User: A leucine on a helix of the target, a Bacillales quinol monooxygenase, meets the CDR3 loop of this nanobody. What surrounds it?

Target: MEKFGIYGKLIAKEGEREQLEAILLEAAESLQNHDDCELYLVSVAPEDSNAVYVYEVWSSENAHQASLSLKSTQTLIQRAKPILAGMERISTLVPRGGKGI

Starting nanobody: QLQLVETGGGLVKPGGSLRLSCVVSGFTVSKSDLAWVRQAPGKELEWVSSIRPRLGRTYYEDSVKGRFTISTDNAKNTLYLQMSSLKPEDTAVYYCARTFMFDVINGYDHWGQGTQVTVSS

Advisor: That is target Leu68, numbering each chain sequentially rather than by antibody convention. The binder's CDR3 also reaches target Leu10, Val54 and Met87, while CDR2 and the framework meet target Glu61 and Gln65. All structures and binding outcomes here are computed, not measured.

User: Were the binder to carry M101E in CDR3, how would it fare?

Advisor: Likely on par with the start, which remains the incumbent, or best design so far. Neither methionine nor glutamate holds a steady target contact here.

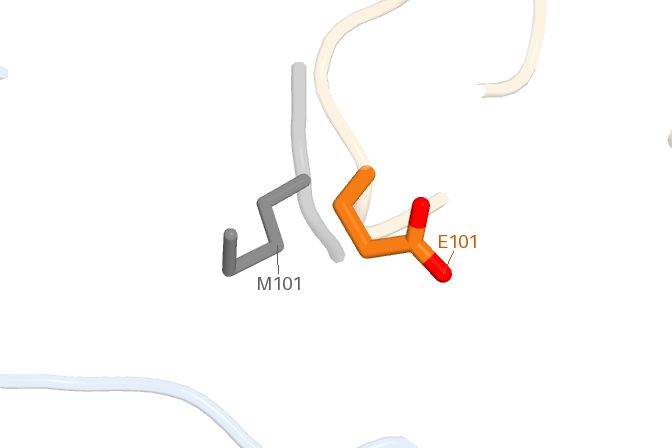
M101E, with no target residue near enough to draw; close-ups show old side chains gray, new ones orange and target residues blue. The close-ups each come from a single predicted structure, whose polar contacts are dashed; only those that persist from model to model count as bonds in the text.

User: Is R52K/N106A affinity-enhancing, affinity-reducing or neutral?

Advisor: Enhancing, by prediction, and it becomes the incumbent. Binder Ala106 gives up hydrogen bonds to target His64 and Ser67 but still rests against Leu68. In CDR2, Lys52 loses arginine's closeness to the like-charged target Arg89. Less repulsion or less bulk may help, but the changes are not separated.

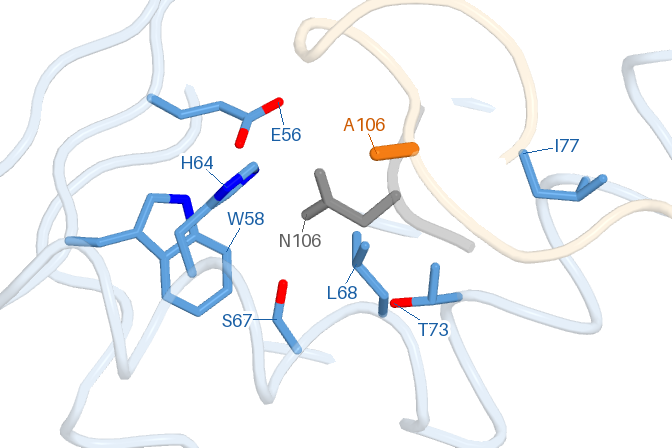
N106A beside target His64, Ser67 and Leu68.

User: Does Y108G raise, lower or preserve binding?

Advisor: It lowers predicted binding sharply. Binder Tyr108 in CDR3 lies against target Leu68 and Ser69. With glycine, no reliable pose emerges, suggesting that the ring helps seat the loop.

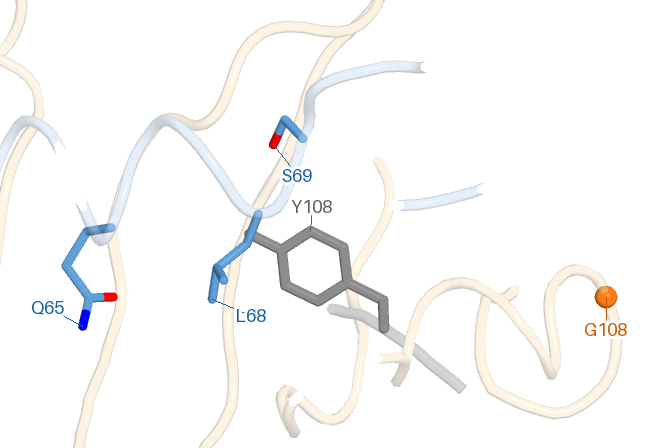
Y108G laid onto the earlier pose, near target Gln65, Leu68 and Ser69.

User: Does D103G undermine what the incumbent does well?

Advisor: No, it is predicted to build on it, and is carried forward. Binder Asp103 forms a salt bridge with target Arg89, whereas glycine only grazes target Leu10, Met87 and Ile90. Neighbouring binder Val104 gains contact with target Val54, so dropping the side chain may let CDR3 settle against the strands.

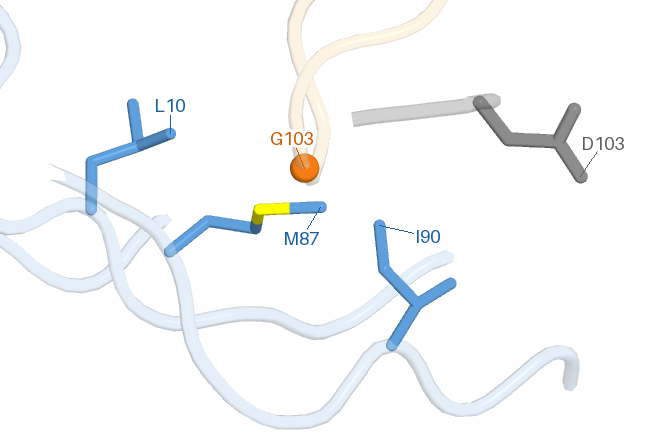
D103G, with the old binder laid onto the new pose, near target Leu10, Met87 and Ile90.

User: Does A106M/G107V leave affinity intact?

Advisor: No, predicted affinity drops steeply. Binder Ala106 sits against target Leu68, and binder Gly107 skims target Leu68, Thr73 and Ile77. The variant cannot be placed with confidence; perhaps the larger side chains crowd these helices.

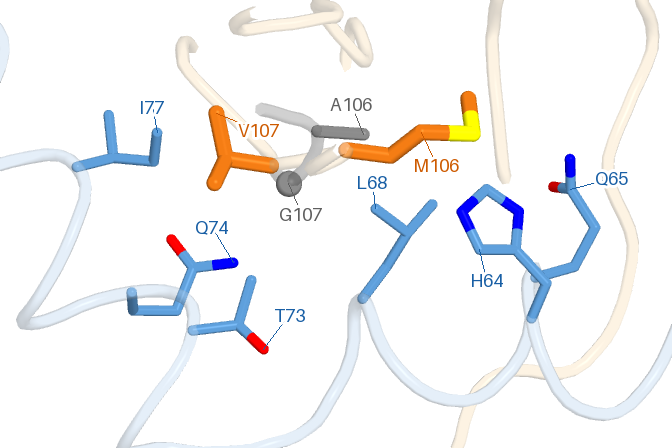
A106M/G107V among target His64, Leu68, Thr73 and Ile77.

User: If T99I/F102L/I105L were the only difference, would binding remain the same?

Advisor: No, it is expected to increase, making this the incumbent. Binder Ile99 presses against target Leu68, which threonine only brushes. Binder Leu102 keeps target Leu84 and Met87 and trades Gly86 for Lys81, while binder Leu105 adds target Ile77. A closer hydrophobic fit is plausible, though no single change can take the credit.

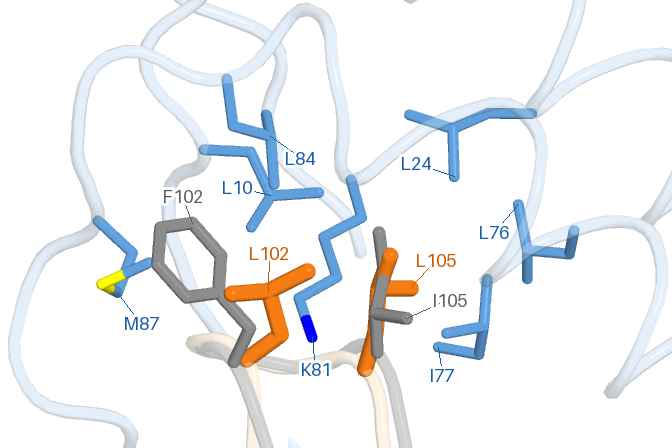
I105L and F102L with target Leu10, Ile77, Lys81, Leu84 and Met87.

User: How would S50A/Y108H fare against the incumbent?

Advisor: Likely far worse. Binder Ala50 in CDR2 cannot make serine's hydrogen bond to target Gln65. Binder His108 still lies on the helix, but bonds to the backbone of target Leu68 instead of to Ser69. Either change could be responsible.

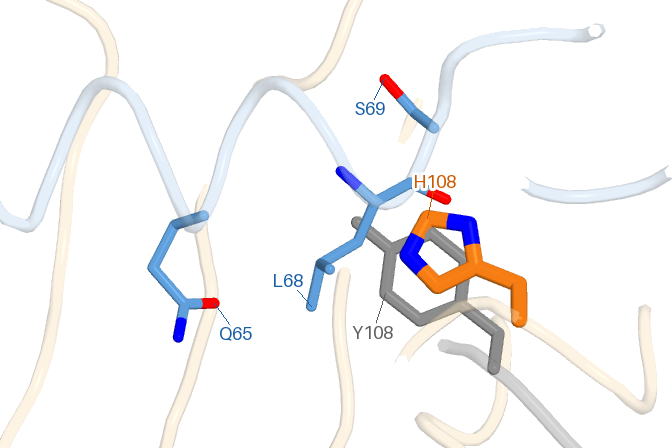
Y108H beside target Gln65, Leu68 and Ser69.

User: How would you categorise K52H/G103T?

Advisor: As strongly affinity-reducing in the model. Binder His52 exchanges a salt bridge with target Glu61 for a hydrogen bond to Gln65. Binder Thr103 meets target Met87, Glu88 and Arg89, while binder Leu102 loses target Lys81 and Leu84. Both the lost charge pair and a displaced loop may matter.

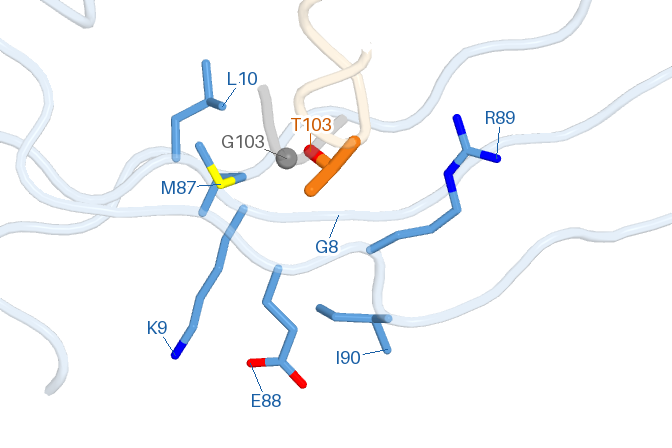
G103T beside target Met87, Glu88 and Arg89.

User: Does I99W/G103Y/Y108L raise, lower or preserve binding?

Advisor: It greatly lowers predicted binding. It replaces binder Ile99 and Tyr108, both resting on target Leu68, and puts a ring where glycine skims the target's strands. No trustworthy pose results, so contacts cannot identify the cause.

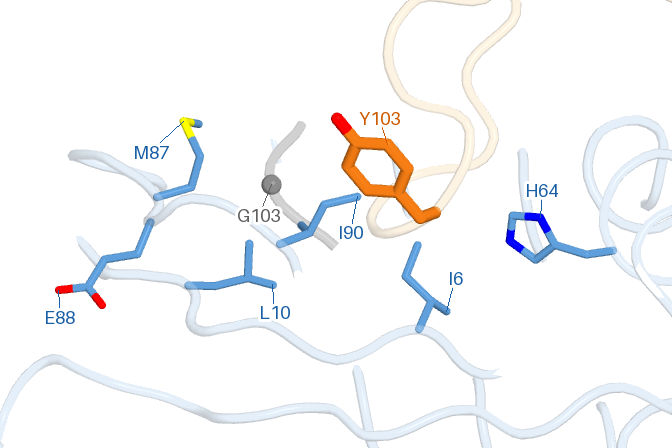
G103Y laid onto the earlier pose, near target Leu10, Met87, Glu88 and Ile90.

User: Does R57K/G103S/A106M undermine the incumbent's strengths?

Advisor: Yes, it is predicted to bind less well. Binder Lys57 in CDR2 loses arginine's salt bridge to target Glu61. Binder Ser103 bonds to the backbone of target Lys9, and binder Met106 adds target Ile6 and His64, but binder Leu105 loses target Leu10. New contacts apparently need not mean a better fit.

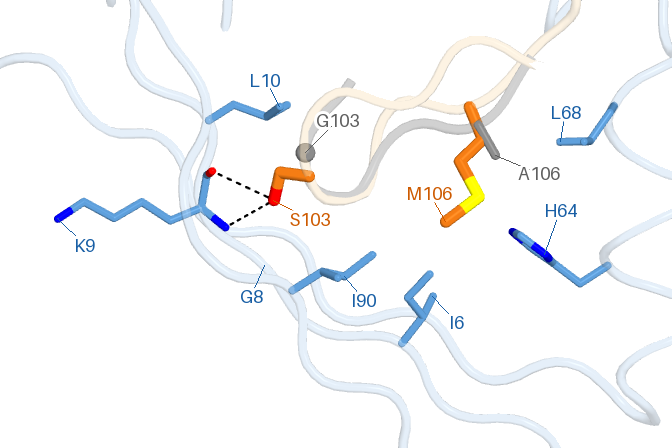
A106M and G103S with target Ile6, Lys9, His64 and Leu68.

User: Does A106V leave affinity intact?

Advisor: No, modelled affinity falls a long way. Binder Val106 touches target His64 as well as Leu68, while binder Tyr59 stops lying against target Gln65. The branched side chain may wedge the binder away from this helix.

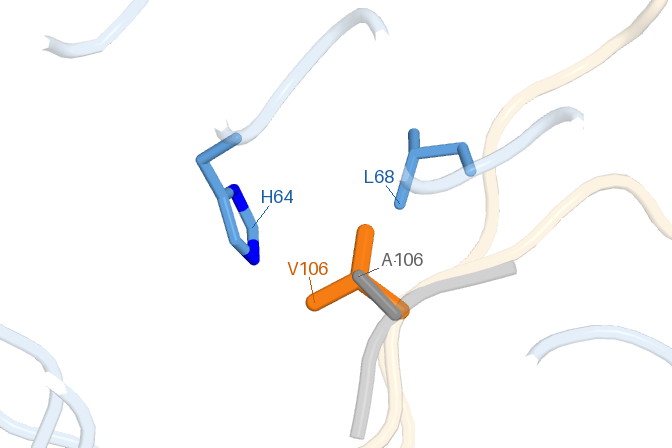
A106V beside target His64 and Leu68.

User: If M101E were the only difference from the present incumbent, would binding stay the same?

Advisor: No, it is expected to decrease. Binder Met101 now lightly touches target Ile6 and Ile90, hydrophobic neighbours ill suited to glutamate, which finds no steady partner. Binder Lys52 also loses its bridge to target Glu61. A once neutral change can evidently become costly as the loop around it changes.

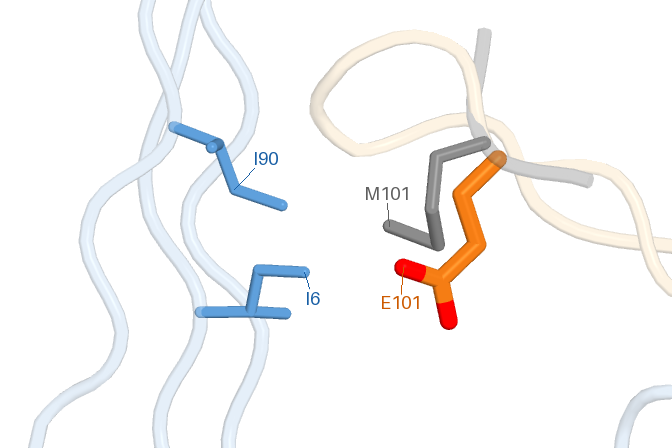
M101E near target Ile6 and Ile90.

User: Were the binder to carry Y108N, how would it fare?

Advisor: Likely much worse. Binder Asn108 hydrogen-bonds to target Ser69 and, backbone to backbone, to Leu68, but tyrosine's packing is gone. Binder Ala106 also loses target Leu68. Hydrogen bonds seem unable to replace the ring's broad surface.

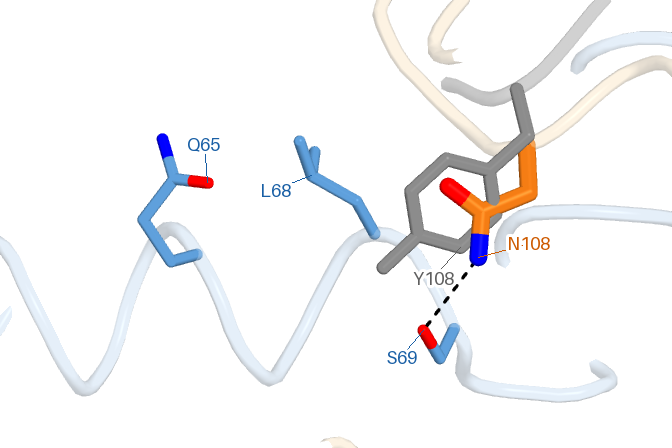
Y108N beside target Gln65, Leu68 and Ser69.

User: Is I99T/L102W affinity-enhancing, affinity-reducing or neutral?

Advisor: Reducing, by prediction. The smaller binder Thr99 scarcely reaches target Leu68, and the bulky binder Trp102 keeps target Lys81 and Met87 but loses Leu84. Poorer hydrophobic fit at either place could explain it.

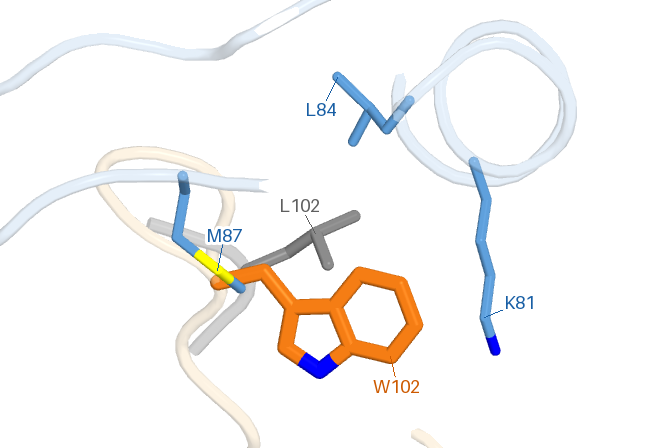
L102W beside target Lys81, Leu84 and Met87.

User: Does G103A raise, lower or preserve binding?

Advisor: It lowers computed binding sharply. Binder Ala103 presses on target Met87 and Glu88, which glycine only grazes, and binder Leu102 loses target Lys81. Even a methyl group may be too much here, or the loop may need glycine's backbone freedom.

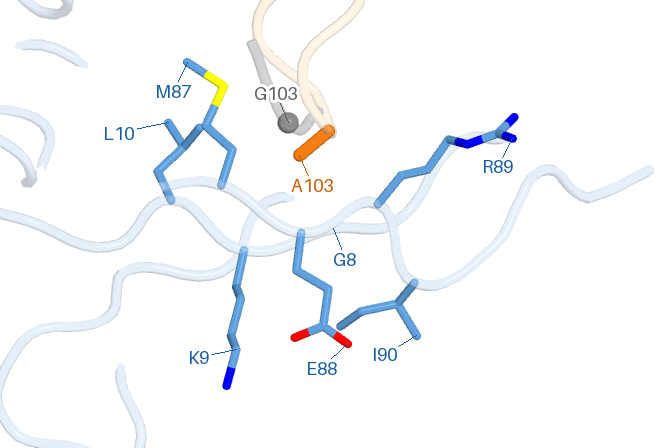
G103A near target Leu10, Met87, Glu88 and Ile90.

User: Does M101E/L105V/A106L undermine what the incumbent does well?

Advisor: Yes, severely, according to the prediction. Binder Glu101 gains a salt bridge with target Arg89, but the shorter binder Val105 loses target Leu76, and binder Leu106 extends to target His64. Underfilling one spot and crowding another may outweigh the new charge pair.

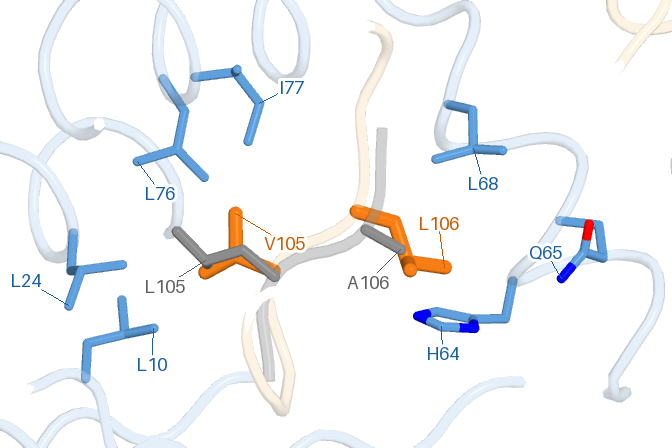
L105V and A106L among target Leu10, His64, Leu68, Leu76 and Ile77.

User: Does F100N/V104I/Y108F leave affinity intact?

Advisor: No, predicted affinity drops greatly. Binder Asn100 loses phenylalanine's contact with target Ile77, and binder Phe108 keeps its packing but lacks the hydrogen bond to target Ser69. Binder Ile104 meets the same strand residues as valine. The cost cannot be assigned to one change.

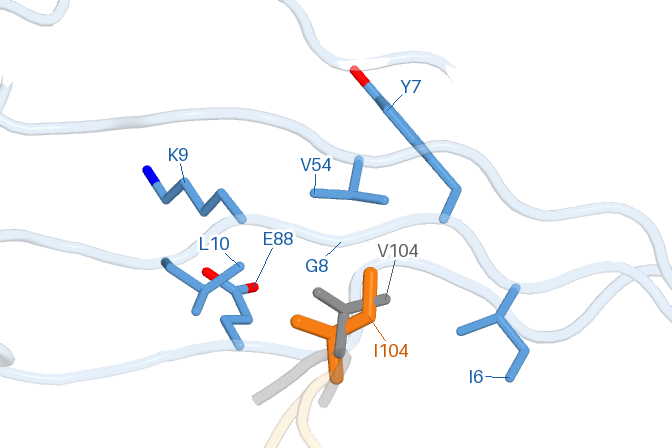
V104I against target Ile6, Tyr7, Gly8, Leu10 and Val54.

User: Which design is best overall?

Advisor: The one carrying R52K/T99I/F102L/D103G/I105L/N106A. It is predicted to bind far better than the start, with a confidently modelled interface.

Final nanobody: QLQLVETGGGLVKPGGSLRLSCVVSGFTVSKSDLAWVRQAPGKELEWVSSIKPRLGRTYYEDSVKGRFTISTDNAKNTLYLQMSSLKPEDTAVYYCARIFMLGVLAGYDHWGQGTQVTVSS

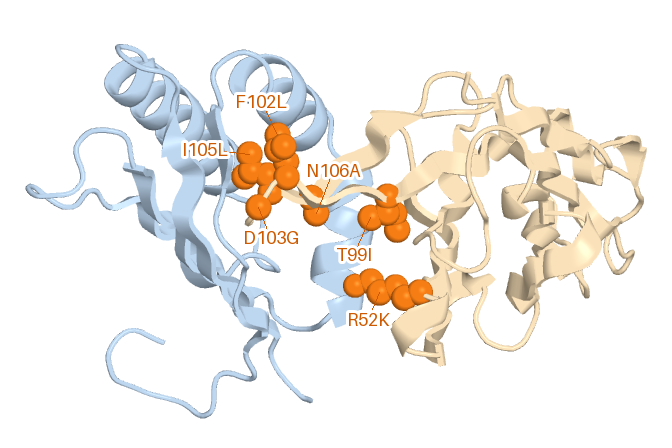
The final complex, with the target pale blue, the binder pale orange and side chains that differ from the start as orange spheres.

User: What does this target want from a binder?

Advisor: The predictions favor a closely fitted, hydrophobic CDR3. Binder Val104 lies on the target's strands, binder Leu105 against target Leu10, Leu76 and Ile77, and binder Phe100 on target Ile77. Binder Leu102 covers target Lys81, Leu84 and Met87, while binder Ile99, Ala106 and Tyr108 gather around target Leu68.

They also favor a polar CDR2, with binder Lys52 and Arg57 pairing with target Glu61, and binder Ser50 and Tyr59 hydrogen-bonding to target Gln65 and Glu61 respectively. The variants probe this region only in combination, and leave the binder's framework contacts at Trp47 and Tyr60 untested.

The clearest preferences come from single changes to the binder: glycine at 103, a small alanine at 106 and tyrosine at 108. The predictions disfavor added bulk at 103 or 106, loss of the ring at 108, and glutamate at 101 in the final loop, even where a change brings new contacts.